Scientist: The target is the MPN domain-containing protein from Candidatus Rokubacteria bacterium. What surface does the binder cover?

Colleague: Mostly a face built from strands, with loops around it. The middle is greasy and aromatic: I14, W12, I56, V58, I96 and W103 on the target. Charge sits at the edges, with D6 on one side and E101 and E108 on another. The loop residues N20, Y21 and Y22 form a further border, and H91 and G99 line the rest.

Scientist: Here are the two chains. The target reads: MKATDDDKEHFWAIFLNTQNYYLMHTLVSIGTQSSALVHAREVLGPAVREGAASIILVHNHPSGDPTPSREDIRLTRQLADGARLLDLEIHDHVIIGNGTERWVSLKERGLLS
The starting binder, 87 residues long, reads: PPPPPPPTANEVIAKLAVKFMAPRGVREEAVRAALEAIERRRRRRGGGGPPVVDPSEVVRAAVEALRRSPEAVEELLEELDRLLRRR

In silico complex, binder last:
């Protein structure tokens, strides 16, 4: 496994079954604009293959500012739409501000749809 | 030897939150404390049934665990200082 750089955006997906038991998690993308580089199939494909019922998304902002970008919001909505067609749910999308105690839940902000 | 058991979703969320929030030296303790707090709340509610996965609750527990650790606060300040100097 290659070492990852904490100063880059890491976009993670966690897959759960219908009873909220963990199935697996995967690193979807690493880069300075990870959400702009994430294709919905890179999340939804593995989710379907693993038999997931729901998906938790987690990524970090190296800047320390966890405010969702336009790209973060758009990707989340794309994933929610695609998940719905596949009878999957986006459970939450959490953004962590590097080196701080700041974070955002898009579920709490009403931004999952 | 048999593979280790898979993590729980709450464990993965806590580990990811702590990974980006905290210096390496305090991550394992903060994750443990966060998960213990989550489990304590679940037991007070009766504890049965499927796992409850509330990522916001897990991240809040991780933040609280980091705030209670003086070593974590000092290491966070040192890491911030290093990042500001790397410019």
């Amino acid at each position: 496994m290659k070492a990852t750089d904490d100063d880059k955006e890491h976009f993670w997906a966690i897959f759960l079954n219908t009873q909220n038991y963990y199935l697996m998690h995967t690193l979807v993308s690493i880069g300075t604009q990870s959400s702009a580089l994430v294709h919905a199939r890179e999340v939804l494909g593995p989710a379907v293959r693993e038999g997931a019922a729901s998906i938790i998304l987690v990524h970090n902002h190296p800047s320390g500012d966890p405010t969702p970008s336009r790209e973060d919001i758009r990707l989340t909505r794309q994933l929610a739409d695609g998940a719905r067609l596949l009878d999957l749910e986006i459970h939450d999308h959490v953004i962590i501000g590097n080196g701080t105690e700041r974070w955002v839940s898009l579920k709490e902000r009403g931004l999952l749809s | 030897p048999p593979p280790p058991p898979p993590p729980t979703a709450n464990e993965v969320i806590a580990k990811l939150a702590v990974k980006f929030m905290a210096p390496r030296g305090v991550r394992e303790e903060a994750v443990r404390a966060a998960l213990e707090a989550i489990e304590r709340r679940r037991r007070r509610r009766g504890g049965g049934g499927p796992p409850v996965v509330d990522p916001s609750e897990v991240v809040r527990a991780a933040v609280e665990a980091l705030r209670r650790s003086p070593e974590a606060v000092e290491e966070l300040l040192e890491e911030l200082d290093r990042l500001l100097r790397r410019r």

Colleague: On the binder, helix 1 lays V12, I13, L16, F20 and M21 over the greasy middle. Helix 3 brings S56, V59 and R60 to W103, and R60 also forms a salt bridge with the target's E108. R67 pairs with E101, while K19 and R27 pair with D6. The loop before helix 3 runs along N20 and Y21. All these structures and binding outcomes are computer estimates; nobody has measured them at the bench.

Scientist: The first candidate is L83V, in helix 4. How does it compare with the starting binder?

Colleague: Predicted affinity holds about level, so the starting binder stays the working design. Neither L83 nor V83 keeps a steady contact with the target. This swaps one greasy side chain for a slightly smaller one away from the interface, which probably explains the small effect.

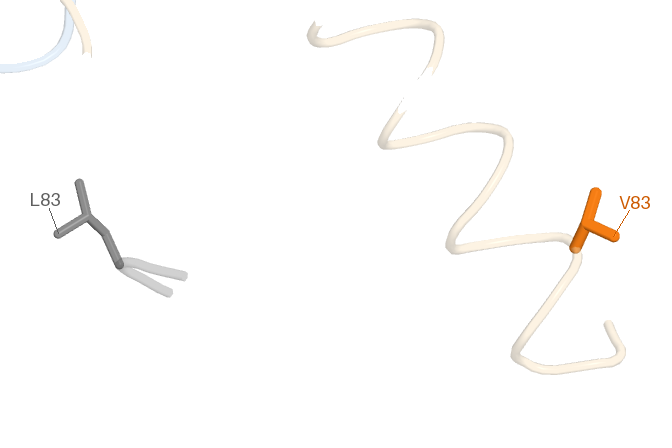
L83V, with the old side chain in gray, the new one in orange and the old binder laid onto the new pose; no target residue is close enough to be drawn. The close-ups each come from a single predicted structure, whose polar contacts are dashed; some don't hold up in repeat predictions, and the text doesn't count them.

Scientist: Next, I13W in helix 1, on the side facing the target. What happens?

Colleague: Computed binding goes down sharply, and the replacement is dropped. In the working design, I13 rests against the target's I56. With W13 the model no longer settles on a reliable complex, so there are no new contacts to read. W is much larger than I, and a likely reason is that this spot lacks room for it.

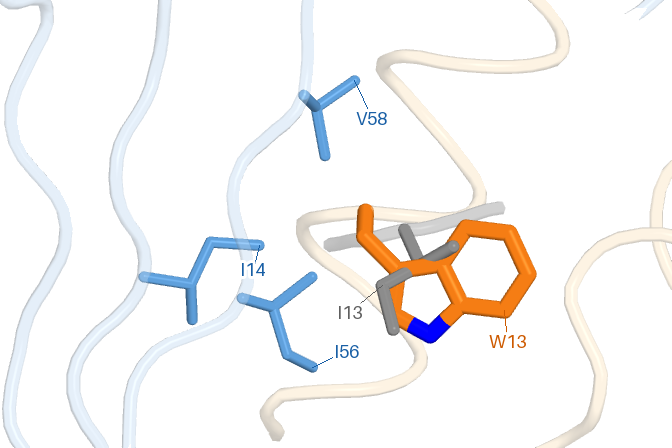
I13W, drawn with target residues I14, I56 and V58.

Scientist: The next candidate combines A9S in helix 1, R60L in helix 3 and L76F in helix 4. Where does that leave the working design?

Colleague: Unchanged, because predicted affinity falls a long way. Before the change, A9 lies loosely near L16 and Y22, R60 covers W103 and pairs with E108, and L76 touches G99. Afterwards the predicted pose can't be trusted. R60L removes a positive charge that faces a negative one, which may contribute, but the three replacements can't be separated here.

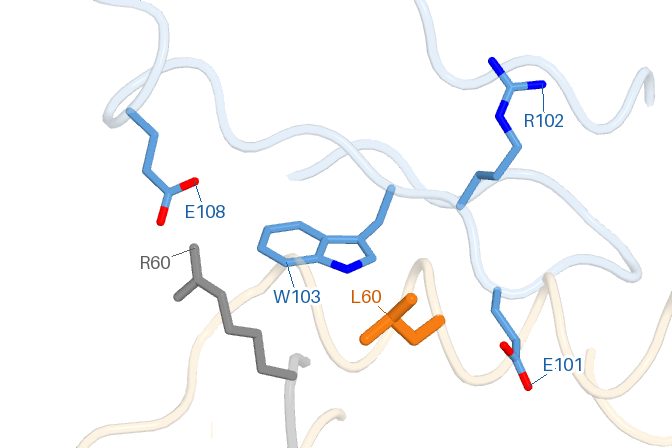
R60L, with the variant laid onto the earlier design's pose, beside target residues E101, R102, W103 and E108.

Scientist: Then M21L in helix 1, together with R60W and R67N in helix 3?

Colleague: Computed binding drops heavily again, and the working design stays as it is. M21 had been lying against I96 and W103, R60 against W103 with its salt bridge to E108, and R67 against E101 with a salt bridge of its own. The model gives no dependable arrangement for the new trio. Two positive charges opposite acidic target residues disappear together, a plausible cause, though M21L could share the blame.

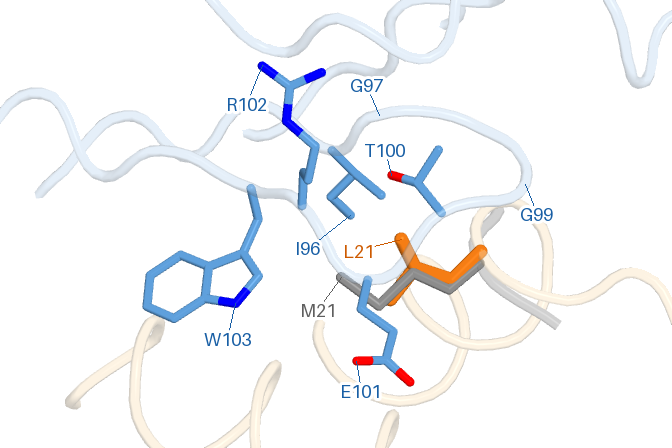
M21L, drawn with target residues I96, G97, G99, T100, E101, R102 and W103.

Scientist: P1M changes the very first residue, in the loop ahead of helix 1. Does it matter?

Colleague: Yes, predicted affinity rises by a large margin, and P1M joins the working design. Residue 1 has no steady contact with the target before or after. Elsewhere, I13 picks up I14, F20 picks up D6, and M21 forms a backbone-to-backbone hydrogen bond with T100. In exchange, R27 loses its salt bridge with D6, P50 leaves Q19 and V53 leaves L16. That mixed exchange doesn't account for so large a gain.

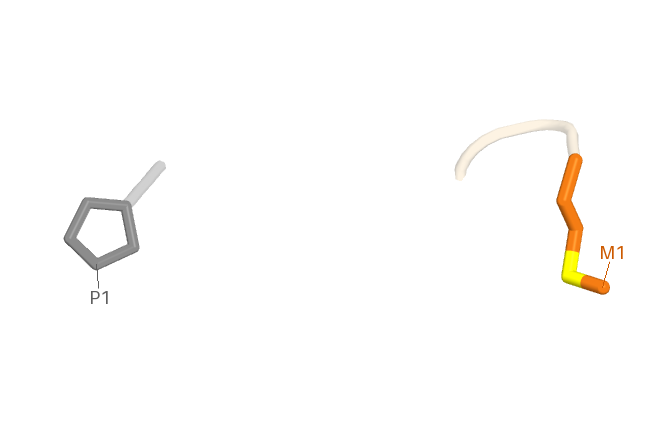
P1M, with the old binder laid onto the new pose; no target residue is close enough to be drawn.

Scientist: With M1 in place, the next candidate carries K19E in helix 1, G49P in the loop before helix 3 and R82E in helix 4. How does the set do?

Colleague: Computed binding goes up, and all three replacements are kept. K19 had paired with the target's D6; E19 lies against K2 instead. Opposite charges could make that new neighbor a favorable one. Residue 49 only grazes Y21 either way, and residue 82 has no lasting contact. A9 now touches L16, and P50 reaches N20 and Y21. The gain belongs to the set, since nothing here isolates one member.

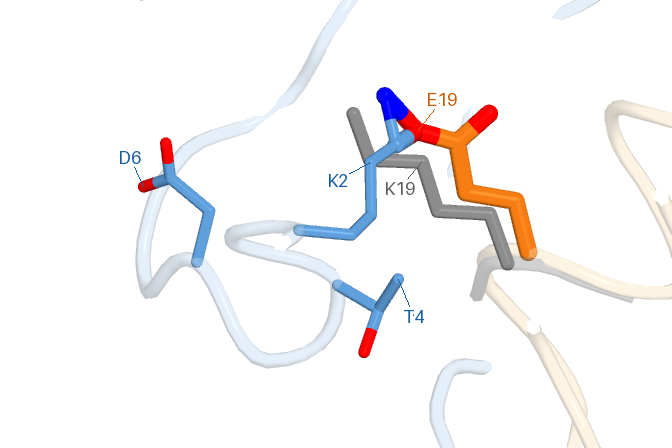
K19E, drawn with target residues K2, T4 and D6.

Scientist: Now A17E and E19W, both in helix 1, along with P55A at the start of helix 3?

Colleague: Predicted affinity falls far below the working design, which keeps A17, E19 and P55. There, A17 sits lightly by I96, E19 lies against K2, and P55 covers H91 and V94. The combined variant gives no complex the model is sure of. A17E puts a charge near a greasy target residue, which may be costly, but the other two changes remain suspects as well.

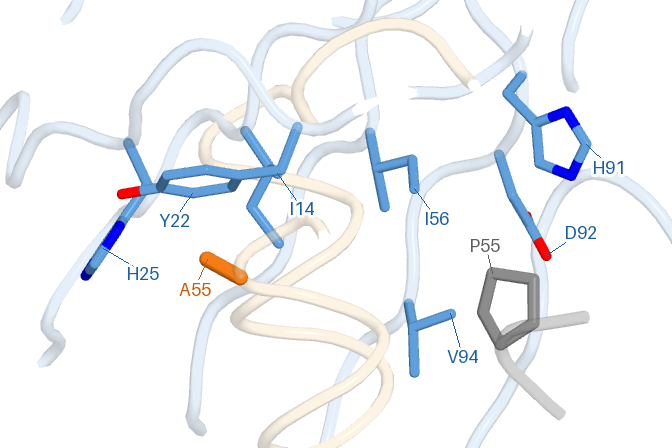
P55A, with the variant laid onto the earlier design's pose, beside target residues I14, Y22, H25, I56, H91, D92 and V94.

Scientist: A61L is a single replacement in helix 3. What does the larger side chain do?

Colleague: It sends computed binding down by a wide margin, so A61 stays. Neither side chain has a steady partner on the target, and the contacts leave the loss unexplained. L is bulkier than A, so crowding within the binder is conceivable, but the interface record doesn't show it.

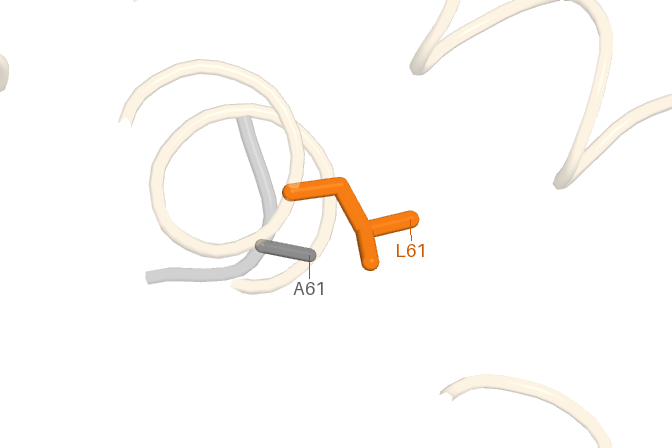
A61L, with the old binder laid onto the new pose; no target residue is close enough to be drawn.

Scientist: And P23E, in the loop between helices 1 and 2?

Colleague: Predicted affinity falls, though less steeply than for A61L, and P23 is retained. P23 only brushes G99 and E101, whereas E23 lies firmly on G99. R24 also reaches D6, P55 reaches D92 and S56 reaches W103, while I13 lets go of I14. On contacts alone this looks like a gain. One possible cost is a new negative charge close to the target's E101.

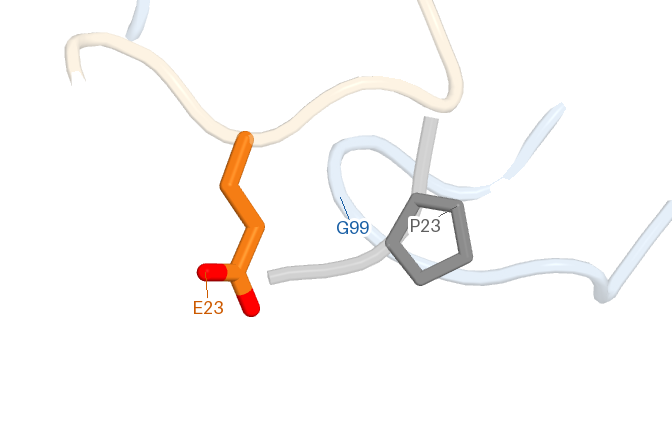
P23E, with the old binder laid onto the new pose, beside target residue G99.

Scientist: M21L returns, this time alone. What does it show?

Colleague: Computed binding goes down steeply even without partners, so M21 remains. In the working design, M21 touches I96, E101 and W103, and its backbone hydrogen-bonds with the backbone of T100. L21 keeps only I96, although S56 gains W103. L is greasy too, so the likelier issue is shape: the longer, unbranched M seems to span this patch better.

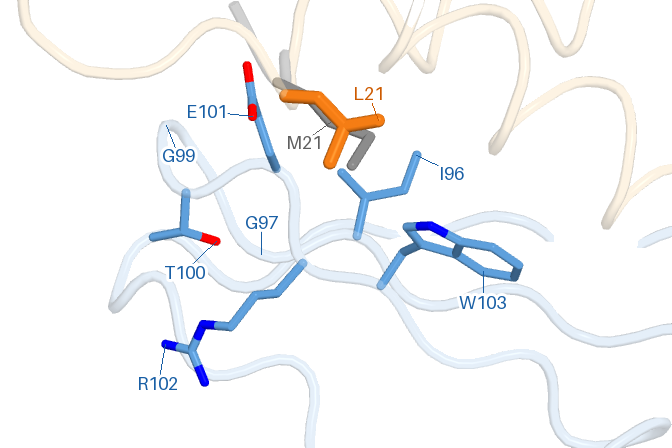
M21L on its own, drawn with target residues I96, G97, G99, T100, E101, R102 and W103.

Scientist: The next candidate has T8L in the opening loop, plus S56Y and R60Y in helix 3. Does the aromatic pair suit W103?

Colleague: Not by these predictions: affinity is expected to fall a great deal, and none of the three is adopted. T8 had hovered near Y22, S56 had hydrogen-bonded with E108, and R60 had lain on W103. No trustworthy pose replaces them. Two large rings where S and R had been may crowd the patch, but T8L can't be excluded as a cause.

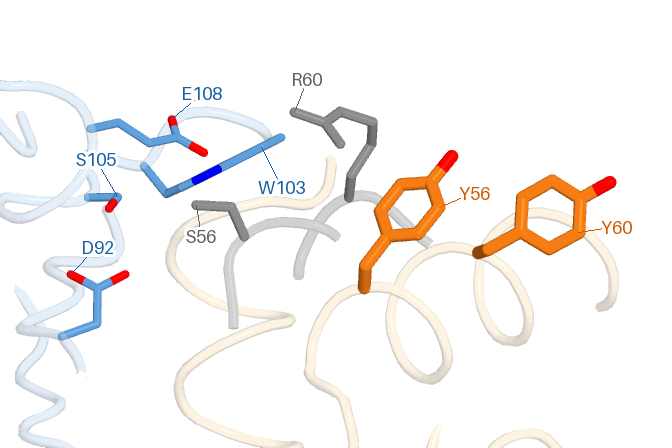
S56Y and R60Y, with the variant laid onto the earlier design's pose, beside target residues D92, W103, S105 and E108.

Scientist: L16Q puts a polar side chain in the middle of helix 1's target-facing side. What follows?

Colleague: Predicted affinity collapses relative to the working design, and L16 is kept. L16 nestles against the target's W12 and V58, both greasy. For Q16, the model can't commit to a bound arrangement. A polar side chain is a poor match for those neighbors, which is the probable reason, since this replacement stands alone.

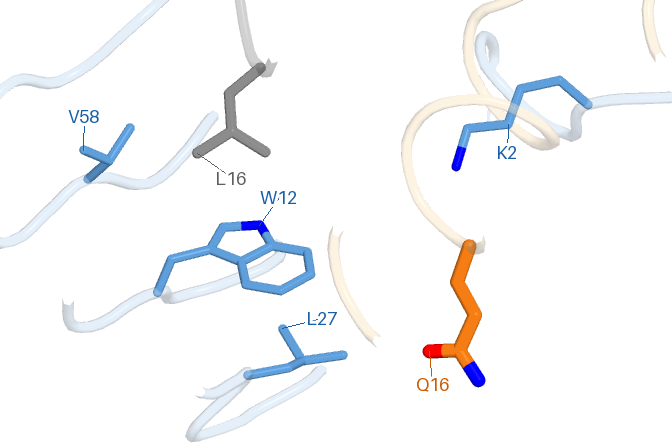
L16Q, with the variant laid onto the earlier design's pose, beside target residues K2, W12, L27 and V58.

Scientist: R60E also stands alone, and it reverses the charge in helix 3. How does it fare?

Colleague: Badly: computed binding goes down by a large amount, and R60 stays. E60 still lies on W103, just as R60 does. S56 gains W103 as well, while M21 loses its backbone hydrogen bond with T100. The contact with W103 survives, so charge is the better suspect: E60 brings a negative side chain to a region that already holds the target's acidic E108.

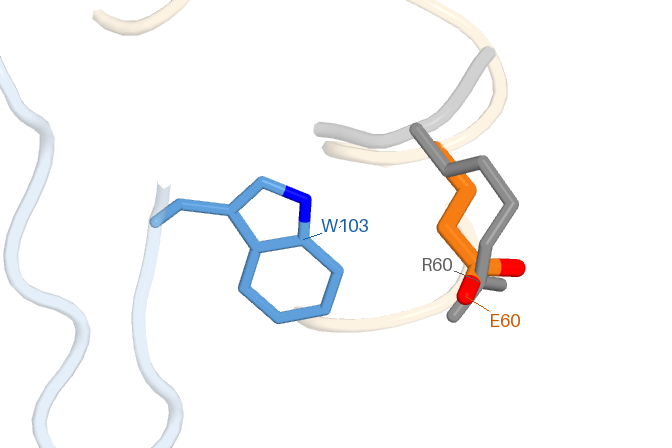
R60E, drawn with target residue W103.

Scientist: Back to position 16, with L16I. Is one greasy side chain as good as another there?

Colleague: These two come out about equal in predicted affinity, and the working design keeps L16. I16 rests on W12 and V58 just as L16 does, and V59 adds a contact with I96. The two side chains are similar in size and both greasy, which fits the even result.

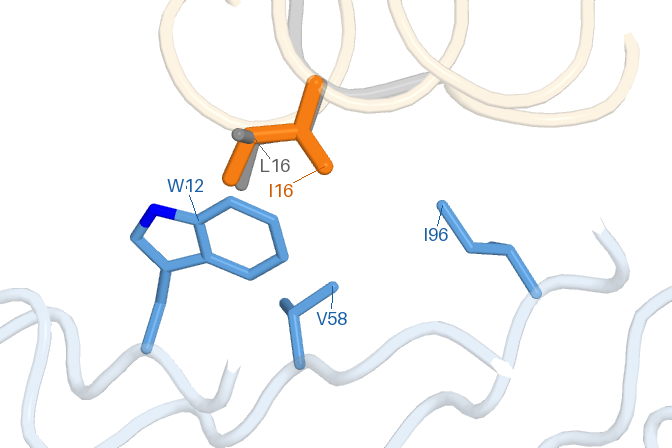
L16I, drawn with target residues W12, V58 and I96.

Scientist: G25D sits in the loop leading into helix 2. What does it change?

Colleague: Computed binding rises, and D25 enters the working design. Neither G25 nor D25 has a steady contact of its own. Nearby, however, R24 and R27 both form salt bridges with the target's D6, and P55 adds D92. I13 gives up I14, and M21 gives up its backbone bond with T100. The benefit may therefore be indirect, through the two positive neighbors meeting an acidic residue.

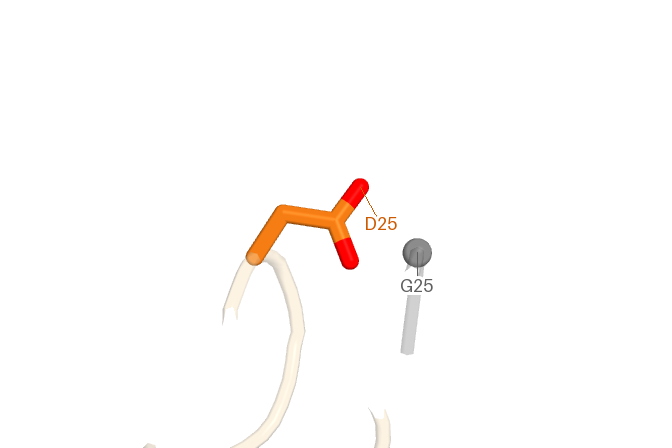
G25D, with the old binder laid onto the new pose; no target residue is close enough to be drawn.

Scientist: Now L16I comes with P55V and S56P in helix 3. How does that compare?

Colleague: Predicted affinity falls, and the working design is left alone. I16 keeps W12 but not V58. P55 had covered I56, H91 and D92, while V55 touches only V94. P56 still meets W103 but loses the hydrogen bond S56 makes with E108. R24 and R27 also lose their salt bridges with D6, and F20 leaves I96. There are gains too: I13 meets I14, F20 meets D6, and M21 regains its backbone bond with T100. Lost polar and charged pairings may weigh most, but no single replacement can be blamed.

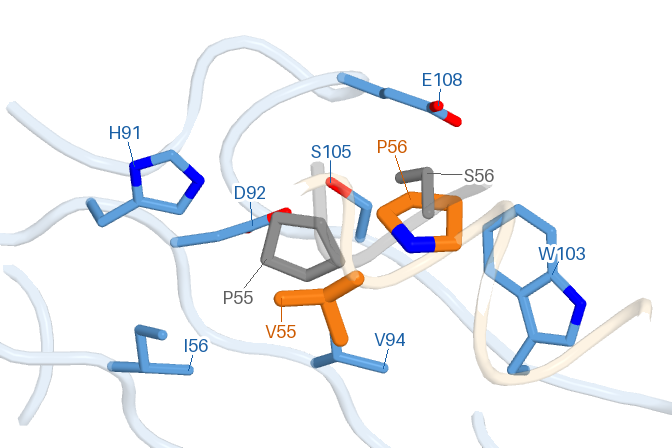
P55V and S56P, drawn with target residues I56, H91, D92, V94, W103, S105 and E108.

Scientist: And A34V in helix 2, with G48E and P49G in the loop before helix 3?

Colleague: Computed binding stays roughly where it was, and the replacements aren't taken up. Residue 34 has no steady target contact, and residues 48 and 49 merely skim Y21 in both versions. P6 gains Y22 and M21 gains T100, with little apparent effect. Sites this loosely engaged probably have little influence, though opposing effects could be hidden in the set.

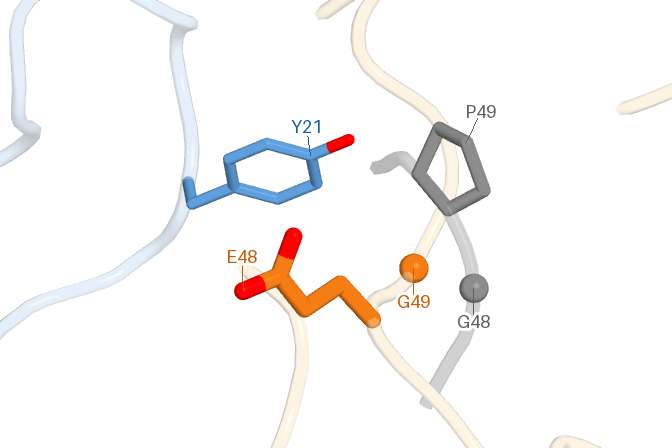
G48E and P49G, drawn with target residue Y21.

Scientist: So which design stands at the end?

Colleague: The one carrying P1M, K19E, G25D, G49P and R82E, predicted to bind far better than the starting binder. Its sequence reads: MPPPPPPTANEVIAKLAVEFMAPRDVREEAVRAALEAIERRRRRRGGGPPPVVDPSEVVRAAVEALRRSPEAVEELLEELDELLRRR

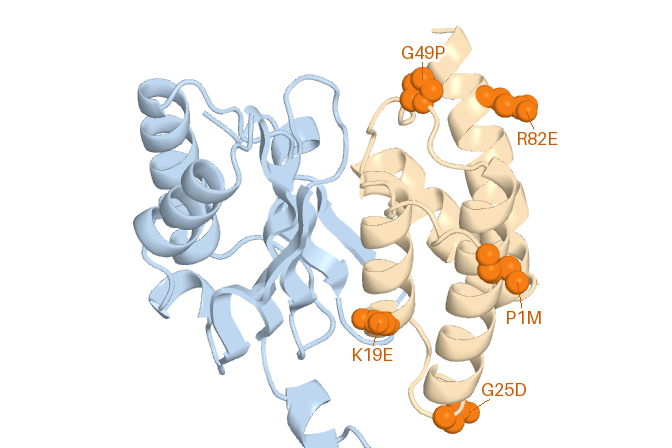
The whole final complex, with the target in pale blue, the binder in pale orange and the side chains that differ from the start as orange spheres.

Scientist: What does this target want from a binder, then?

Colleague: The predictions favor a greasy helix 1 over the target's central strands. Position 16 wants a greasy side chain against W12 and V58: L and I score alike alone, and Q fares far worse. Position 13 favors I over the much larger W. Position 21 favors M, since even L costs a lot by itself. V12 and F20 complete that surface, but no replacement tests them.

Scientist: And the charged edges?

Colleague: They favor positive side chains facing the target's acids. R60 lies on W103 and pairs with E108, and reversing its charge is costly even alone. L, W and Y at that position appear only in losing sets, so the evidence against them is weaker. R67 opposite E101 looks sensible, but its only replacement came in company. R24 and R27 meet D6 in the final design, while E19 belongs to a set that helped.

Scientist: What about helix 3 and the loops?

Colleague: S56 offers a hydrogen bond to E108, and P55 covers I56, H91 and D92. Keeping both is the cautious choice, because their replacements were tested only in sets. P23 is favored over E, and A61 over L, even though contacts don't explain A61L. The advice is to avoid polar groups in the greasy center, oversized side chains at position 13 and negative charge at position 60. Residues away from the target still deserve attention: P1M and G25D both help in the predictions without touching it steadily.